Client: The target is AP-5 complex subunit sigma-1 from Heteroscleromorpha.

Target sequence: MVFAFLCHSVTGTPCRILYSAVFGDDLSMETDHDSTQKGQRTTRKEQLLQVSCRVQSEYGFRTAVKDRVHRSSEDTSNDHRFQPEKGFFRLYPGDPFLSAKAVVWSVIEECAYVMICELDENRLLAEIVLAVITRLIRDHVTSLEQKNAEILLKAEKTAAILHHFLPCGQLVFMNHRLIAQNERHLERTLATK

Starting minibinder: GLRIEREIDEDEEYAMNELRIRRGSRRVTIFLPNYRAPEISEEEFRRVIDVLERMLRRLYGSQ

The predicted pose of the binder on its target:
Amino acid sequence: MVFAFLCHSVTGTPCRILYSAVFGDDLSMETDHDSTQKGQRTTRKEQLLQVSCRVQSEYGFRTAVKDRVHRSSEDTSNDHRFQPEKGFFRLYPGDPFLSAKAVVWSVIEECAYVMICELDENRLLAEIVLAVITRLIRDHVTSLEQKNAEILLKAEKTAAILHHFLPCGQLVFMNHRLIAQNERHLERTLATK
Amino acid sequence: GLRIEREIDEDEEYAMNELRIRRGSRRVTIFLPNYRAPEISEEEFRRVIDVLERMLRRLYGSQ
């Protein structure tokens, strides 16, 4: 099950969450009564921000490494600037969630798309579904040059995309035919007022 | 039945709006930046929240 989805900028300090959806509850058997009664003193929003900041840091490190390699080579290929950066990391209990999570992320054009998964979720399936969702957001939400503003202003389109392709946080395998069919349903949803 | 609840968080630095959607056992919580975001006006932000709520009622209300 996917615990949460994030869309955030990777520029700025700290980076900024533009849209997020939480599907899970993050329960822990290690929580004492006072922690449970206080309802997780680190707010859900603070937890999501910690994840986005870590994704930003990992992205920044990888781009800095690529820039050094590019500068030291006579092969001046610019391919690294057009390739999406992708990654994965684990979150241990208490940092920031009560239970362990697995995080799959992708950064394209200075915007990060992130799935925070329960640890036992299928990583390959999560990566495939994240790629589909990312493409759909780029096609239907960020069609202009003002990507951050478009994500903010068109939140309803992102919600519709997630409803069709990540319903209540469930990862479902779809072949290309099912993806195309589901995309047609999405387009009807987006066209209706 | 379907319930959608809005809550405004007054956190100083990263204040976000929270929309909690519940229908039966299905639960989703959506967080968006609040009106203090420099890229959009307070009026535009209120419109965004209203449009989003209408979409959510369509997506979850027909199930």

Consultant: All structures and mutation effects here are computed predictions, not measurements.

Client: With M16L in the binder, is binding tightened or loosened?

Consultant: Seemingly neither, by the prediction, so the start remains the incumbent, our best design so far. On the binder's second strand, leucine rests against the target's I17 and K45 as methionine does. It adds a backbone hydrogen bond to K45, while binder Y14 loses target L49.

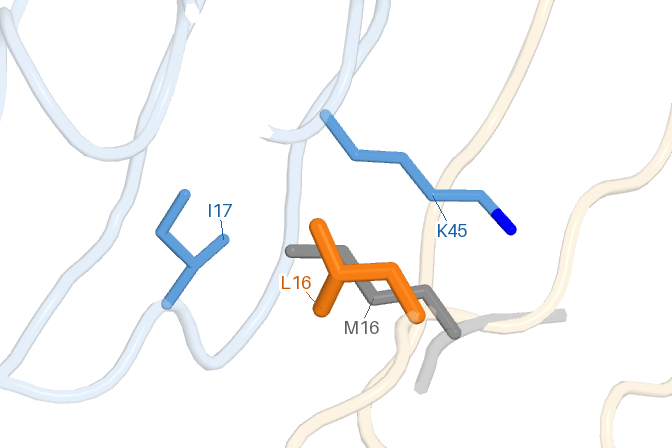
M16L beside I17 and K45, with the old side chain gray, the new one orange and target residues blue. The close-ups each come from a single predicted structure, whose polar contacts are dashed; the description keeps to bonds found in a majority of the models.

Client: How does M55V+Q63N affect recognition of the target?

Consultant: Predicted recognition looks essentially the same, and the incumbent stays. In the binder's helix, the shorter valine keeps target E156 but no longer reaches A160 or T189. The terminal asparagine drops the hydrogen bond to target H163. Those contacts appear dispensable.

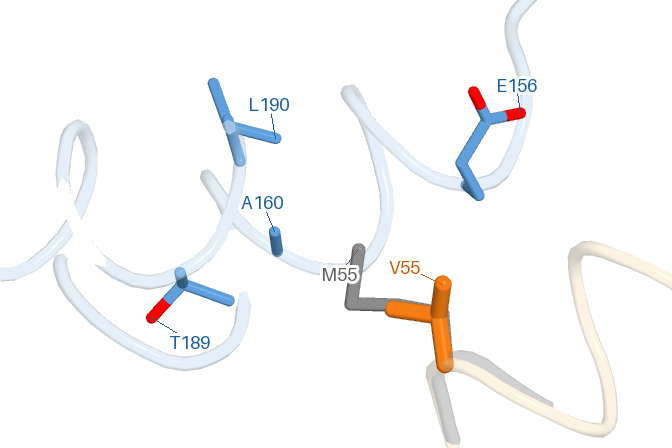
M55V with target E156, A160, T189 and L190.

Client: Compared with the incumbent, does V48Q+L59E improve binding?

Consultant: No, predicted binding declines sharply. On the binder's helix, Q48 keeps target L153 and hydrogen-bonds to the backbone of L152 and L153. E59 keeps target H163, loses A160 and bonds to T189, while binder L52, M55 and R58 each lose a contact. The new bonds probably cannot repay placing polar groups against nonpolar surface, though neither mutation is isolated.

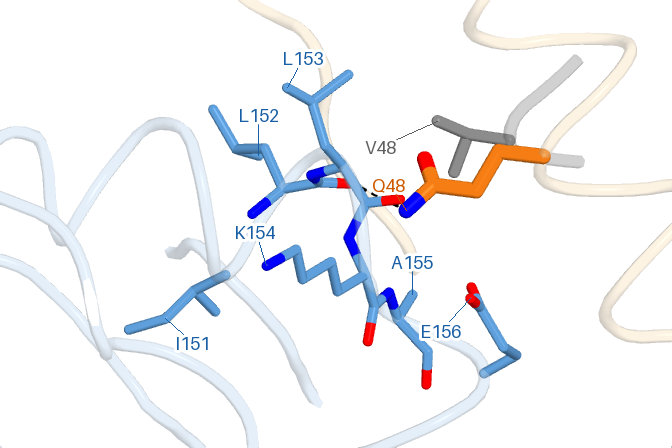
V48Q with target residues I151 through E156.

Client: What does L52F+R58N do to affinity?

Consultant: It reduces predicted affinity. Within the helix, phenylalanine keeps target A155 and E156 and adds Y19 and A159. Asparagine, however, only grazes target T189 and T192, whose backbone the longer arginine hydrogen-bonds. Losing those bonds may outweigh the extra packing, or the ring may fit poorly.

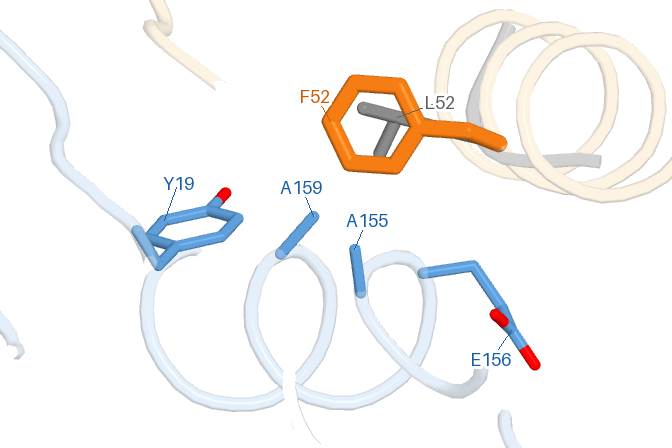
L52F with target Y19, A155, E156 and A159.

Client: Does E18D+I40M bind less well than the incumbent?

Consultant: Yes, far less well in the prediction, which finds no reliable bound arrangement. In the incumbent, loop residue I40 lies against target L153, while E18, on the second strand, has no steady target contact. Methionine may fit worse, or aspartate may unsettle the strand.

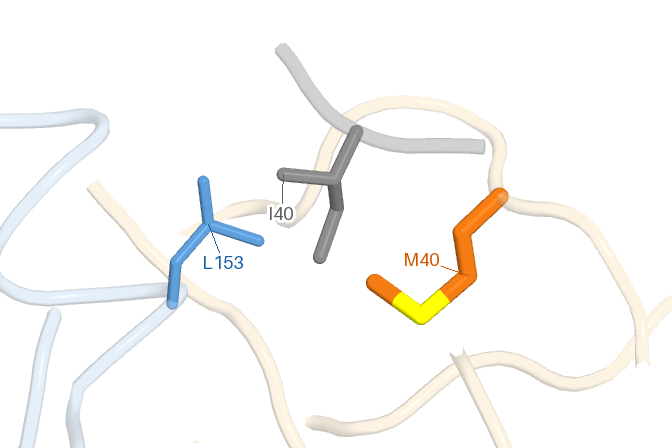
I40M overlaid on the incumbent's pose, beside target L153.

Client: With T29F+E39Y, is binding tightened or loosened?

Consultant: Greatly loosened, by the look of the prediction, and the binder's placement becomes uncertain. The incumbent's T29, on the third strand, pairs backbone to backbone with target V22. Its loop residue E39 forms a salt bridge with target R16 and touches L152. Either new ring might be too bulky.

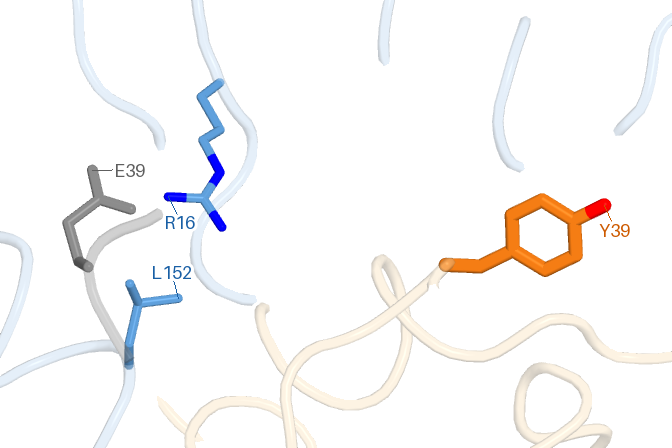
E39Y overlaid on the incumbent's pose, with target R16 and L152.

Client: What is the effect of F31Y on recognition?

Consultant: Modelled recognition is essentially unchanged, so the mutation is not kept. Tyrosine preserves the third strand's backbone bond to target S20 and the packing against V22, R44 and L48, and adds K45. The site seems to accept a hydroxyl without rewarding it.

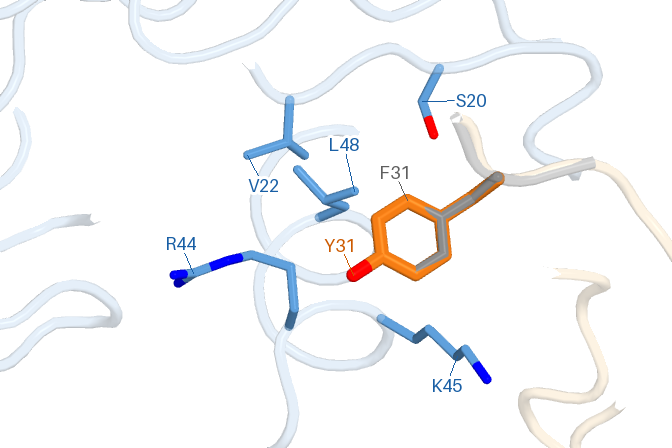
F31Y with target S20, V22, R44, K45 and L48.

Client: Does E18L improve on the incumbent's binding?

Consultant: No, predicted binding is on a par, and the incumbent stands. Neither residue makes steady target contact from this strand position, which may explain why removing the charge matters little.

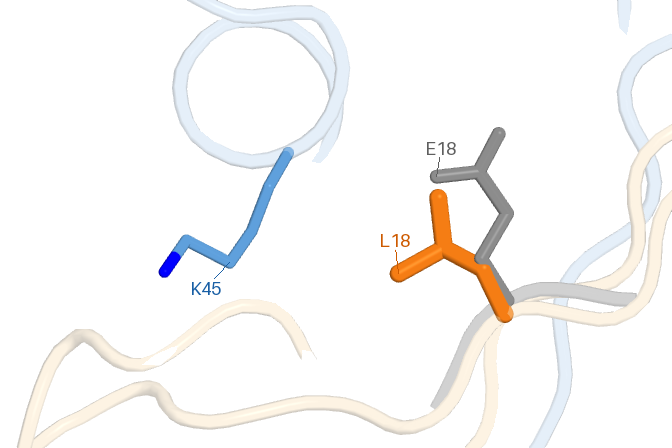
E18L shown with target K45.

Client: What does F31E do to affinity?

Consultant: It reduces predicted affinity severely, leaving no dependable pose. Glutamate replaces the ring that sits against target V22, R44 and L48. Since tyrosine is tolerated, the site probably needs a broad packing surface, which a negative charge cannot replace even near an arginine.

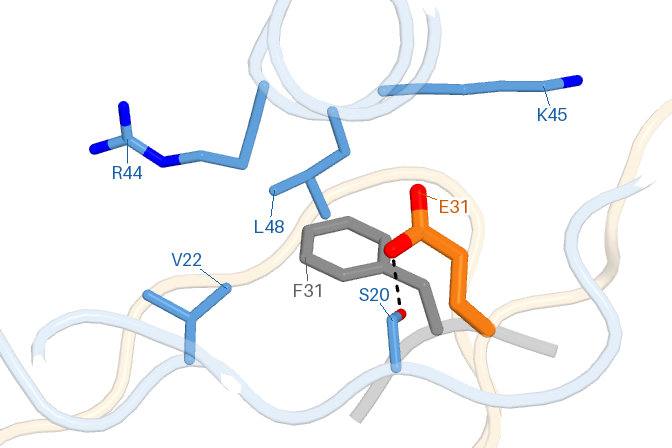
F31E with target S20, V22, R44, K45 and L48.

Client: Does Y14V+P33L bind less well than the incumbent?

Consultant: Yes, predicted binding is far weaker, with no trustworthy placement. The incumbent's loop residue Y14 touches target L49, and its third-strand P33 nestles against target R16, L18 and L152. Leucine might crowd that spot, or valine might reshape the loop.

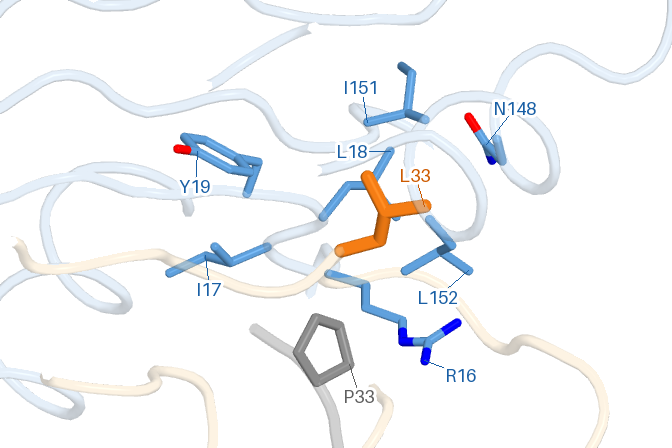
P33L overlaid on the incumbent's pose, with target residues including R16, L18 and L152.

Client: With P33E, is binding tightened or loosened?

Consultant: Seemingly neither, as modelled, so proline stays. Glutamate trades proline's contacts for packing and a salt bridge with target K45, while binder D9 loses its own bridge to that lysine. The exchanges may cancel, and proline itself appears inessential.

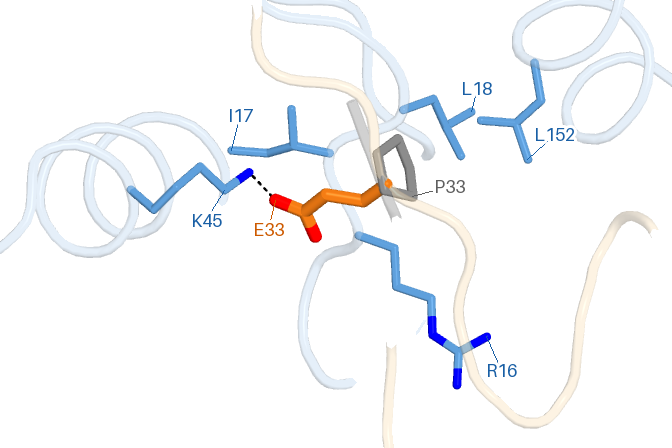
P33E with target R16, I17, L18, K45 and L152.

Client: How does E39D+V48A affect recognition?

Consultant: Predicted recognition improves, making this the new incumbent. In the binder's loop, the shorter D39 gives up target R16 and L152, while A48 in the helix still touches target L153. Elsewhere, binder I40, F45 and L59 gain target A149, L152 and A159, respectively. Smaller side chains may let the binder settle against this nonpolar surface, but neither mutation can be credited alone.

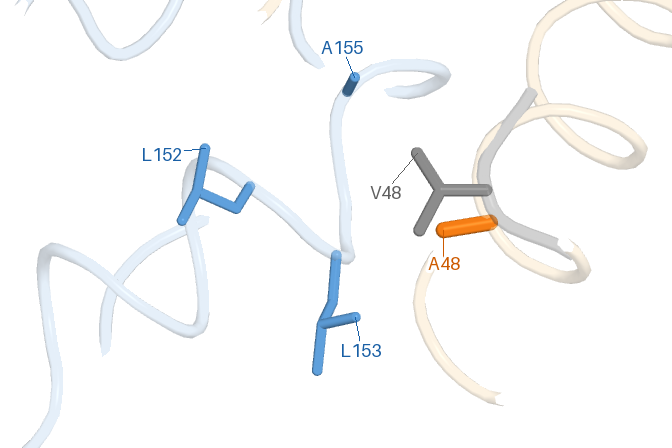
V48A with target L152, L153 and A155.

Client: Does adding M16L to this incumbent improve binding?

Consultant: Yes, predicted binding improves, and the mutation is carried forward. Leucine again keeps target I17 and K45 and adds the backbone bond to K45. This time, target R16 also gains a salt bridge from binder E13, a hydrogen bond from Y14 and packing from A37. Perhaps E39D frees that arginine for new partners, which would explain the contrast with the first round.

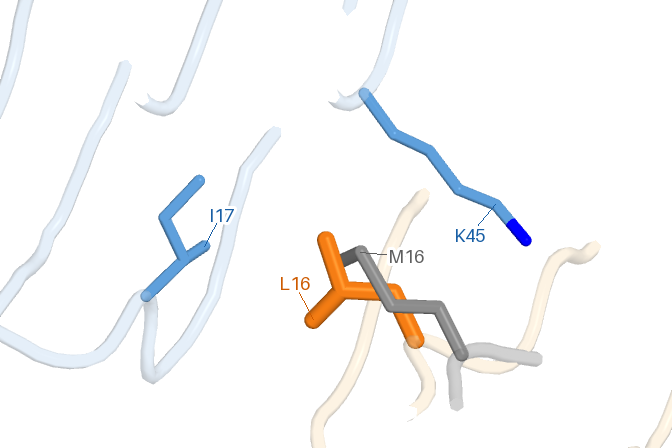
M16L in this background, with target I17 and K45.

Client: What does P38V+V51A do to affinity?

Consultant: It greatly reduces expected affinity, and no convincing pose emerges. The incumbent's loop residue P38 lies against target N148, A149 and L152, and its helix residue V51 against target E156. This round cannot separate the two.

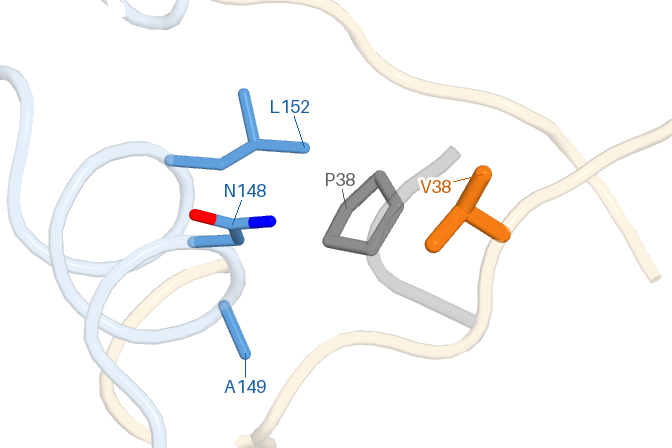
P38V overlaid on the incumbent's pose, with target N148, A149 and L152.

Client: Does E12D+P38V bind less well than the incumbent?

Consultant: Yes, far less well by prediction, again without a reliable pose. The binder's loop residue E12 has no steady target contact to lose, so suspicion falls on the shared P38V.

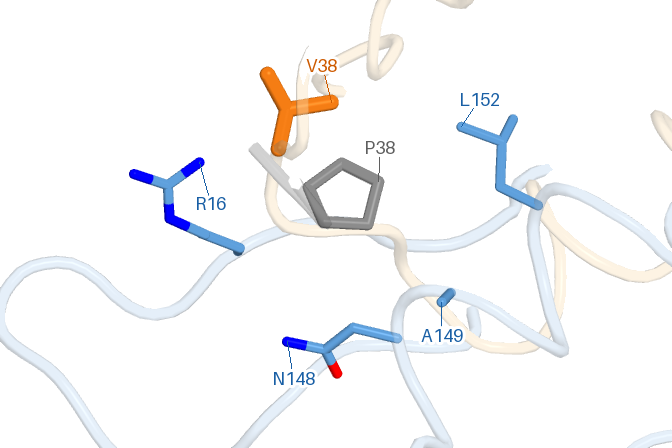
P38V overlaid on the incumbent's pose, with target R16, N148, A149 and L152.

Client: With P38V alone, is binding tightened or loosened?

Consultant: Drastically loosened, going by the prediction, with the placement unresolved. This mutation suffices to explain both preceding losses. Valine is nonpolar too, so proline's ring shape and backbone restraint probably hold the loop against target N148, A149 and L152.

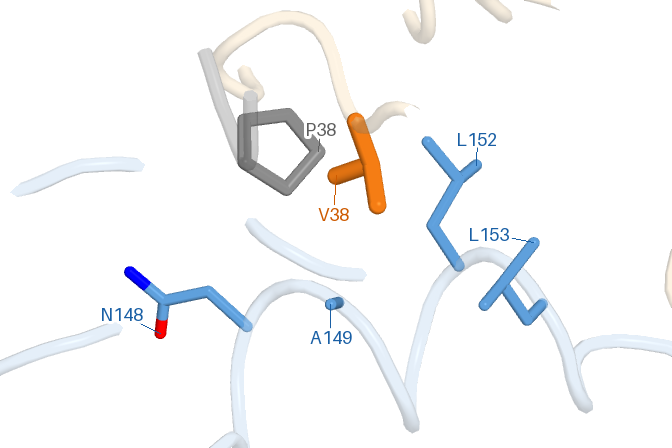
P38V overlaid on the incumbent's pose, with target N148, A149, L152 and L153.

Client: How does V51A alone affect recognition?

Consultant: Computed recognition looks essentially the same, so valine stays. Alanine only brushes target E156, and binder E13 loses its salt bridge to target R16. Neither contact seems critical.

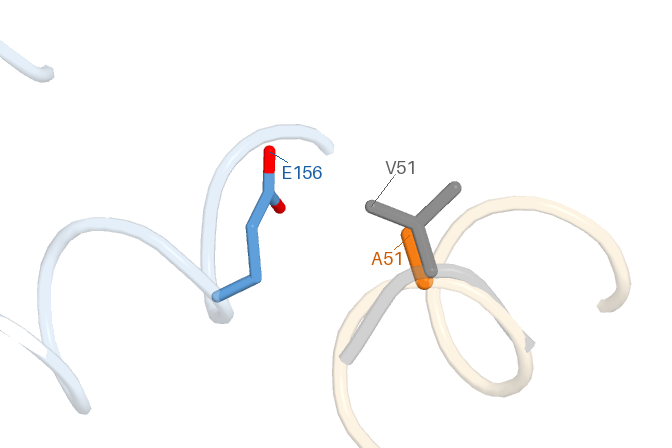
V51A beside target E156.

Client: Which design comes out best, and what does this target want?

Consultant: The best is M16L+E39D+V48A, with a confidently modelled interface and better predicted binding than the start.

Final sequence: GLRIEREIDEDEEYALNELRIRRGSRRVTIFLPNYRAPDISEEEFRRAIDVLERMLRRLYGSQ

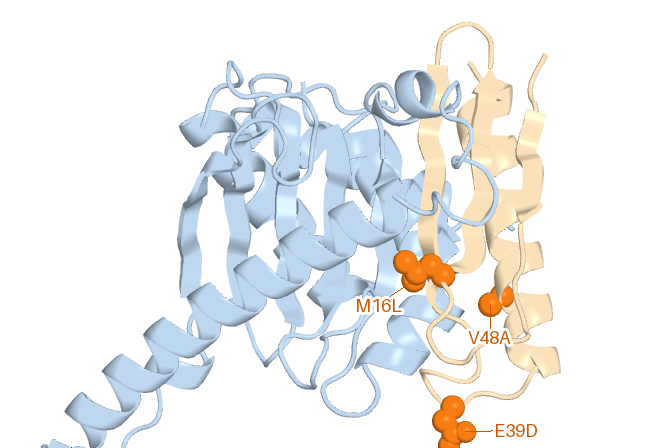
The final complex, with the target pale blue, the binder pale orange and the M16L, E39D and V48A side chains as orange spheres.

The predictions favor a binder strand that pairs through T29 and F31 with the backbone of target V22 and S20, with phenylalanine or tyrosine at 31. They favor proline at 38, which joins I40 against target A149 and L152. Along the helix, they favor nonpolar residues at 45, 48, 52 and 59, facing the target from L152 to H163. Aspartate at 39 and alanine at 48 help as a pair, and leucine at 16 helps once they are present. Binder positions 51, 55 and 63 tolerate the smaller residues tried.

The clearest mutations to avoid are F31E and P38V. The predictions also disfavor V48Q+L59E, L52F+R58N, E18D+I40M, T29F+E39Y and Y14V+P33L, though only as pairs. Added bulk or extra hydrogen bonds do not by themselves promise tighter predicted binding here.